# Side-chain swaps in a minibinder against a Negativibacillus methyltransferase

Target, a class I SAM-dependent methyltransferase from Negativibacillus massiliensis: MSDTKEKYWDFIWNQPDLPEKIKFAFSVKKFDKQKILDILKKENKKTICDAGCGFGMYALYFAKYGFRVSGFDVSQQAVTAAQKILQENNFLFDSFVVSSITDVHFEDHRFDAVFSNSVLDHMMLCDAQKGIAELERITKEDGIIYLSFDILDEEDERLPHEILPDGSYQYTKGNRSGMILYPHTEESVREFVKGREILFMDCSKGQIEVIYRNR

Starting minibinder, 66 residues: VDEEELREFAKIVIDYLKDKLDKGEIDESSLAFYIYFALLFRFDIGSRLAFKLVSKVLKIIKEMRK

In silico complex, binder last:
Amino acid sequence: MSDTKEKYWDFIWNQPDLPEKIKFAFSVKKFDKQKILDILKKENKKTICDAGCGFGMYALYFAKYGFRVSGFDVSQQAVTAAQKILQENNFLFDSFVVSSITDVHFEDHRFDAVFSNSVLDHMMLCDAQKGIAELERITKEDGIIYLSFDILDEEDERLPHEILPDGSYQYTKGNRSGMILYPHTEESVREFVKGREILFMDCSKGQIEVIYRNR
Amino acid sequence: VDEEELREFAKIVIDYLKDKLDKGEIDESSLAFYIYFALLFRFDIGSRLAFKLVSKVLKIIKEMRK
Repeated sequence: MSDTKEKYWDFIWNQPDLPEKIKFAFSVKKFDKQKILDILKKENKKTICDAGCGFGMYALYFAKYGFRVSGFDVSQQAVTAAQKILQENNFLFDSFVVSSITDVHFEDHRFDAVFSNSVLDHMMLCDAQKGIAELERITKEDGIIYLSFDILDEEDERLPHEILPDGSYQYTKGNRSGMILYPHTEESVREFVKGREILFMDCSKGQIEVIYRNR
Repeated sequence: VDEEELREFAKIVIDYLKDKLDKGEIDESSLAFYIYFALLFRFDIGSRLAFKLVSKVLKIIKEMRK
């Protein structure tokens, strides 16, 4: 079921001279994730898993703020690069593994926090539900989970795509070919975390960000 | 992300890749992925919006170099 999704993301991560491209990206970084940092520090959280880590930019970000980081991605190239960037910056890391978010190779209740930035919106709803269950499984009781989801705009509606059975878009042409996007709303995200304590939610930047407490 | 921010970003890309651009040692695909990864973290945006902006940045770079 996930082979086409994994091949698309594998293409992204197999770019020539990838370490130099990542080094440049880090050198021009201007974002901050202050809200999740503040929550994690206030609650004395120490360990964090970067779920869908790519080449480890967020893992490196949290490592610089003193967290012990782990992560996973479907791409071996991404996992290897994430470990390398942490080592090159003299940070120790816990564990990086190759896993699908729907079948994560970490044990139950391992991490104080899990961070997943724009991963669950790139799959069909049934897979996203499995992914959320896996992220909650690997997070400790009373642990913290960060999720973000892209909000579709008018151009996303216009670009060539098919509509999958659950309403997800699968793009068919250009540099997006193979990409899946589910059109999440604030309401759909609230439904995913229904019954959990929401610590922060923001929809104002073309993304839906939610920070919530695991059971 | 507004036009002025993208033009500032384009200057940073040109400066970083100046030697390769001047010597013609970088193809458009490789340049596009330098831009793509940098957009993700410069502007705190997702993959979808970053891909949309790549072609706009490429046009700005071409304009600035002529």

In the starting complex, binder helix 1 rested on target Phe24. Helix 2 laid Phe33, Tyr34, Phe37 and Phe41 along a surface that included target Ile12, Lys21, Phe24 and Met57. Binder Asp44, in the following loop, paired with target Lys33, and helix 3 presented Arg48 and Lys52 to an acidic patch around target Asp153. Every structure and outcome here was predicted, and none was measured.

## Helices 1 and 3

The Y16F swap in helix 1 left predicted binding about the same. Either ring lay against target Phe24, suggesting that the hydroxyl added little, and the starting design remained the current lead.

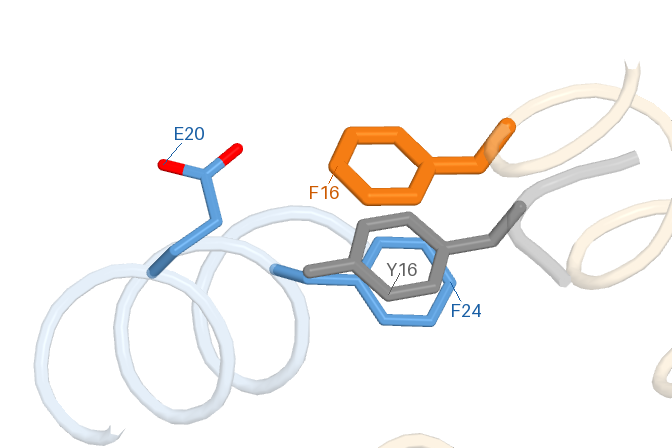
Y16F near target Glu20 and Phe24, with the old side chain gray, the new one orange and target residues blue. Each close-up shows one of several predicted models, with close polar atoms joined by dashes; the discussion ignores those that don't recur across predictions.

F51L, in helix 3, made no appreciable difference to predicted binding and was not kept. Binder Phe51 had touched target Ile12, whereas leucine found no lasting partner, so that contact seemed dispensable.

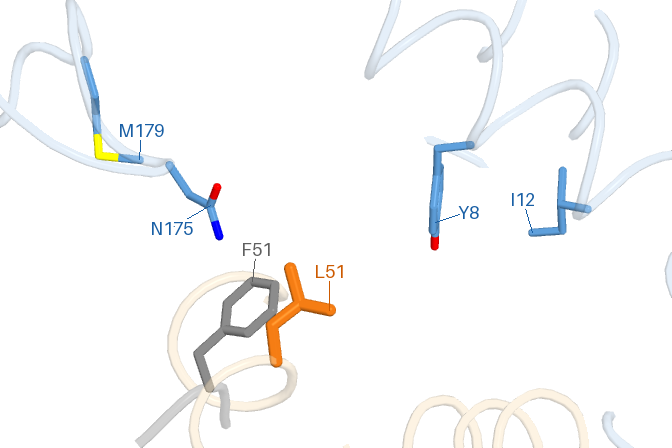
F51L with target Tyr8, Ile12, Asn175 and Met179.

The K52Q variant was about as likely to bind as the current lead, by the model, and was set aside. Binder Lys52 had formed salt bridges with target Asp153 and Glu155, while glutamine only grazed Asn175. Those charge pairs apparently contributed little net benefit.

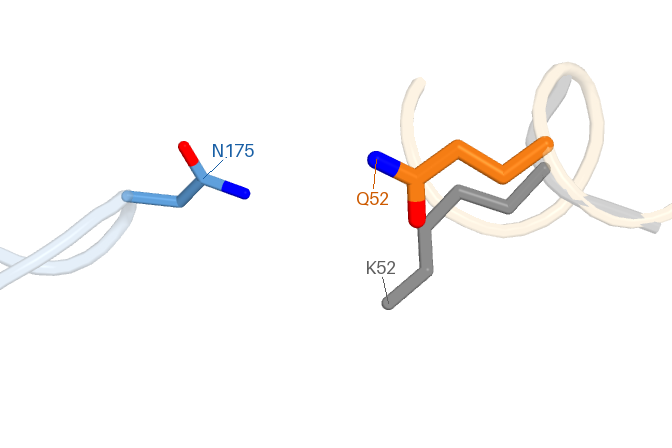
K52Q near target Asn175, with the old binder laid onto the new pose.

F51H was predicted to strengthen binding greatly and became the current lead. In place of phenylalanine's contact with target Ile12, histidine hydrogen-bonded to target Tyr8 and settled against Asn175 and Arg176. Binder Ser47 also gained a hydrogen bond to target Tyr8, and binder Tyr36 and Phe37 reached target Ile12 and Gln15, respectively. A polar ring probably suited these neighbors in a way that neither phenylalanine nor leucine could.

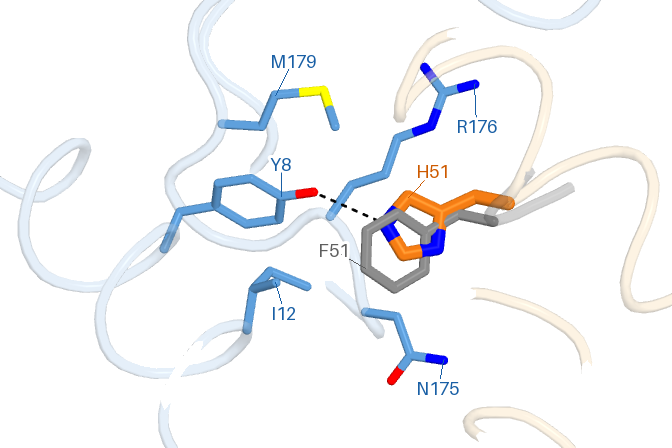
F51H with target Tyr8, Ile12, Asn175, Arg176 and Met179.

## Helix 2, the loop and their neighbors

Y34R gave a far poorer predicted binder and was dropped. Tyr34, in binder helix 2, had covered target Lys21 and Phe24. The arginine variant could not be placed reliably, so its contacts offered no explanation, though trading a ring for a positive charge beside a lysine was a plausible cause.

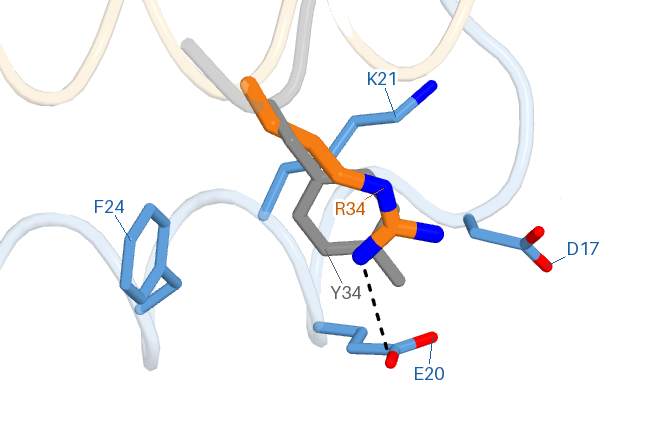
Y34R with target Asp17, Glu20, Lys21 and Phe24.

With Y34W + S47P, the design was more likely to bind, by the model, and both swaps were carried forward. Tryptophan retained the contacts with target Lys21 and Phe24 and extended to Glu20. At the start of binder helix 3, proline gave up serine's hydrogen bond to target Tyr8 and leaned on His122. A broader ring or a stiffer helix start could have helped, but neither swap was tested alone.

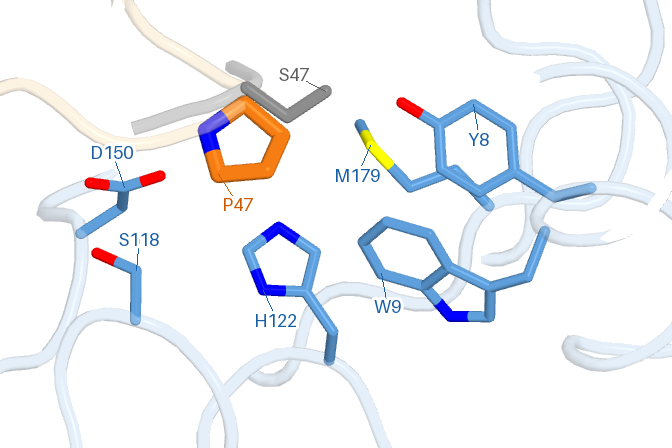
S47P with target Tyr8, Trp9, Ser118 and His122.

D44Y + R48Q left predicted binding essentially level, and neither swap was kept. In the binder loop, tyrosine exchanged aspartate's salt bridge to target Lys33 and hydrogen bond to Tyr58 for wider packing and a hydrogen bond to the Lys30 backbone. In helix 3, glutamine replaced arginine's salt bridges to target Asp153 and Asp156 with hydrogen bonds to Asp156, Tyr171 and Arg176. The swaps may each have been neutral, or they may have offset one another.

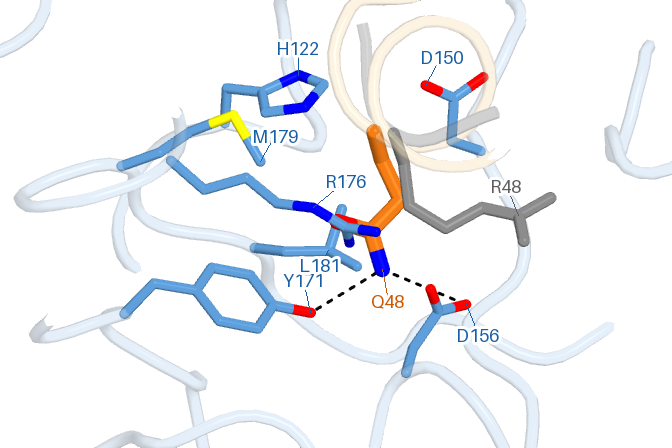
R48Q with target Asp150, Asp156, Tyr171 and Arg176.

R42F was predicted to weaken binding sharply and was discarded. Both side chains lay against target Val28 and Lys30, but only arginine hydrogen-bonded to the Val28 backbone. That bond from binder helix 2 seemed to outweigh any repulsion from the nearby lysine. Binder Asp44 also lost its packing against target Tyr58.

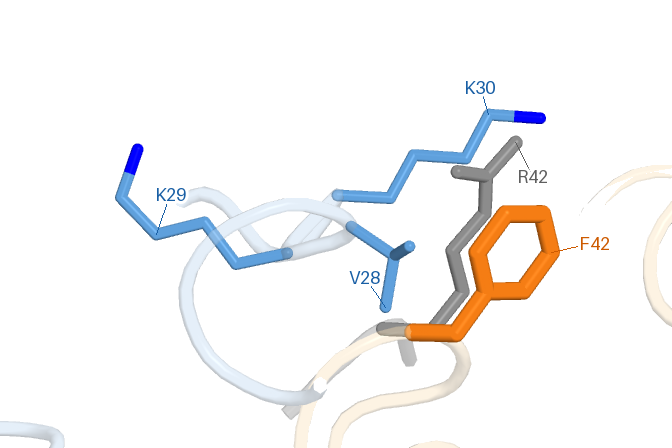
R42F with target Val28, Lys29 and Lys30.

Y36Q + K52T made binding far less likely, by the model, so the current lead stood. In helix 2, binder Tyr36 had only brushed target Tyr8 and Ile12, and glutamine brushed Tyr8 alone. Threonine lost lysine's salt bridge to target Asp153. Elsewhere, binder Ser30 lost its hydrogen bond to target Lys21, and binder Phe33 and Phe37 parted from target Asn175 and Gln15, respectively. Since K52Q had been tolerated in the starting design, the salt bridge alone seemed an unlikely explanation.

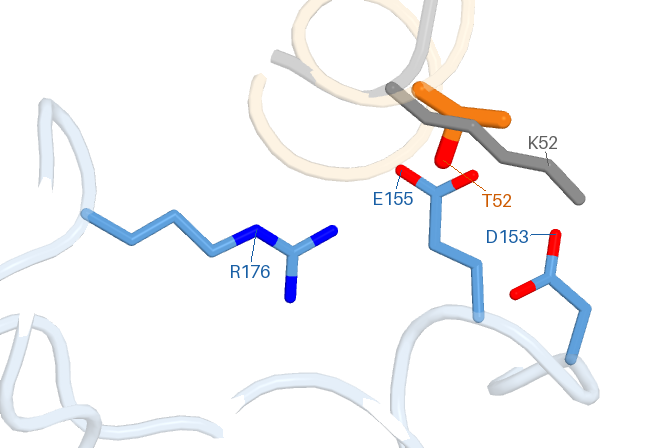
K52T with target Asp153, Glu155 and Arg176.

The Y16E + D44E variant was a much poorer predicted binder and went no further. Binder Glu16 still met target Phe24, but put a charge against a nonpolar ring, and binder Ile12 shifted from that ring to target Val28. Binder Glu44 hydrogen-bonded to the target Asp32 backbone, giving up the bonds to Lys33 and Tyr58. Either swap could have accounted for the decline.

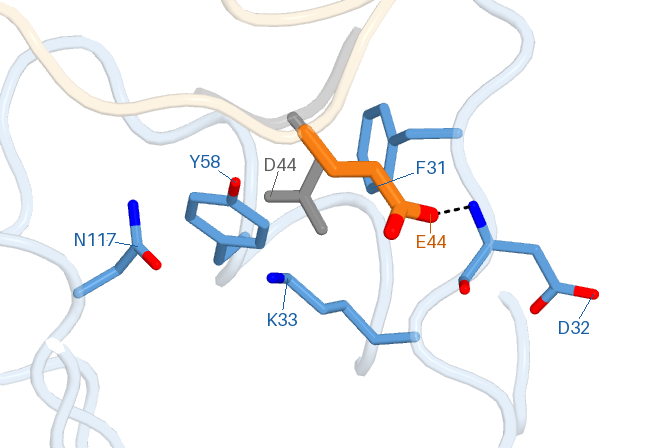
D44E with target Phe31, Asp32, Lys33 and Tyr58.

G46N + P47G weakened predicted binding and was not adopted. Asparagine in the binder loop made firmer contact with target Asp150, but glycine at position 47 lost proline's hold on target His122. The hydrogen bond from binder Ser30 to target Lys21 also disappeared. Greater flexibility at the helix start was one possible cause, and the loss of a loop glycine another.

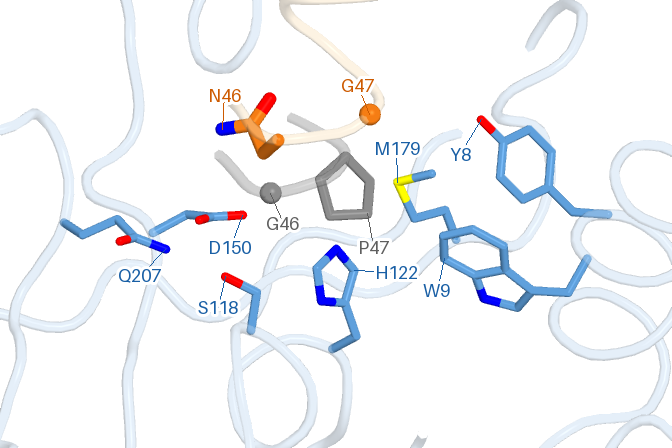
G46N + P47G with target Ser118, His122, Asp150 and Gln207.

## Side chains along the central binding face

F33L, in helix 2, produced a poorer predicted binder and was left behind. Leucine still touched target Phe11, Gln15 and Lys21 but no longer reached Ile12 or Asn175, and binder Ser30 lost its hydrogen bond. The larger ring appeared better able to span this surface.

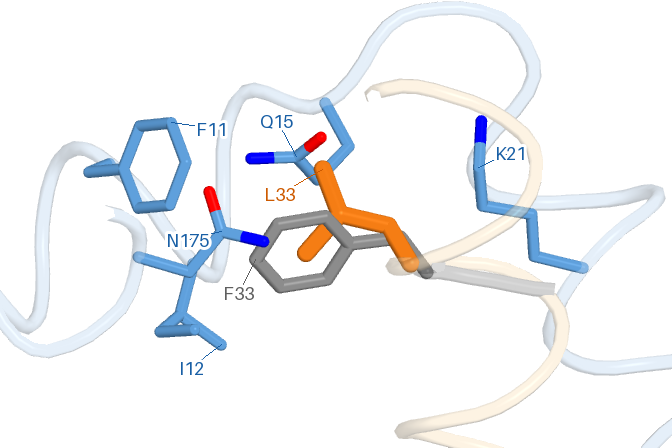
F33L with target Phe11, Ile12, Gln15, Lys21 and Asn175.

By the model, D44F was less likely to bind, and aspartate stayed. Phenylalanine spread across target Lys30 through Lys33, Met57, Tyr58 and Tyr61, but could form neither the salt bridge to Lys33 nor the hydrogen bond to Tyr58. The extra packing apparently did not repay those losses. The earlier tyrosine variant had differed in offering a replacement hydrogen bond and in carrying R48Q.

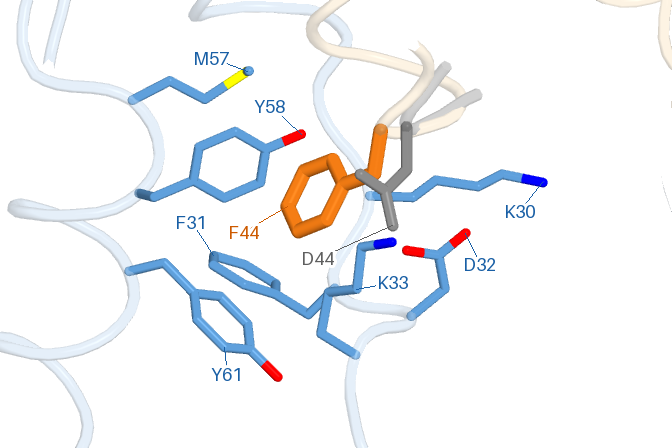
D44F with target Phe31, Lys33, Met57, Tyr58 and Tyr61.

A38D was predicted to weaken binding severely and was rejected. Ala38, in binder helix 2, had sat against target Phe24, and no dependable arrangement emerged for the aspartate variant. Forcing a charge into a snug, nonpolar spot was a likely cause, though there were no new contacts to confirm it.

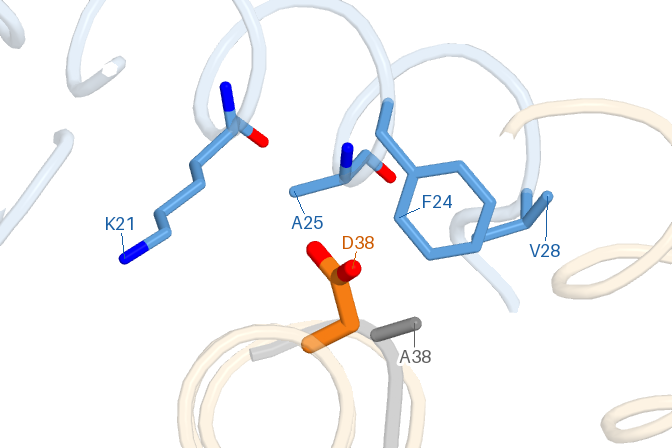
A38D with target Lys21, Phe24, Ala25 and Val28.

R48I, in helix 3, gave a better predicted binder and became the current lead. Isoleucine surrendered arginine's salt bridges to target Asp153 and Asp156, kept the contact with Leu181 and added Leu152 and Met179. Its backbone hydrogen-bonded to target Asp150 and Arg176, while binder Lys52 picked up the salt bridge to Asp156. Despite the surrounding acids, this spot seemed to reward nonpolar packing.

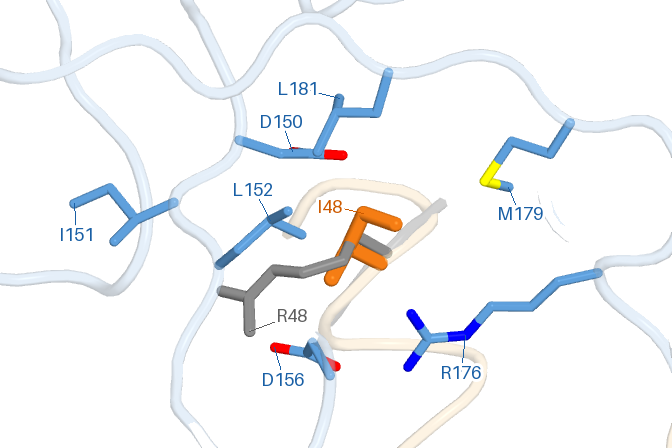
R48I with target Asp150, Leu152, Asp156, Arg176, Met179 and Leu181.

## The whole interface

The best design carried Y34W + S47P + R48I + F51H. It was a far better predicted binder than the start, with a confidently modelled interface.

Its sequence: VDEEELREFAKIVIDYLKDKLDKGEIDESSLAFWIYFALLFRFDIGPILAHKLVSKVLKIIKEMRK

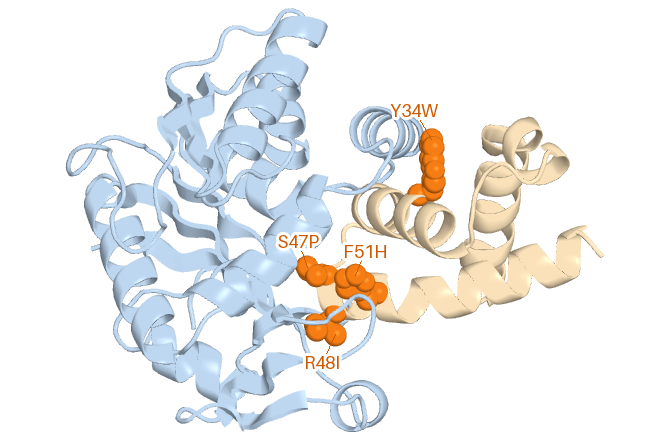
The final complex, with the target pale blue, the binder pale orange and the side chains changed from the start shown as orange spheres.

Across target Ile12, Lys21 and Phe24, the predictions favored large aromatic side chains: phenylalanine at binder position 33 and tyrosine or tryptophan at 34. Beside target Phe24, they preferred alanine to aspartate at 38 and accepted either tyrosine or phenylalanine at 16. Binder Ile12, Val13, Phe37 and Phe41 completed this nonpolar face but were never varied.

Polar residues were favored where they had specific partners: binder Arg42 with the target Val28 backbone, binder Asp44 with target Lys33 and Tyr58, and binder His51, the largest gain, with target Tyr8. Helix 3 also did better with isoleucine at 48, against target Leu152, Met179 and Leu181. Proline at 47 was supported only by paired swaps, and position 52 tolerated glutamine.

The predictions argued against arginine at binder position 34, aspartate at 38, the smaller leucine at 33, and phenylalanine in place of the hydrogen-bonding residues at 42 or 44.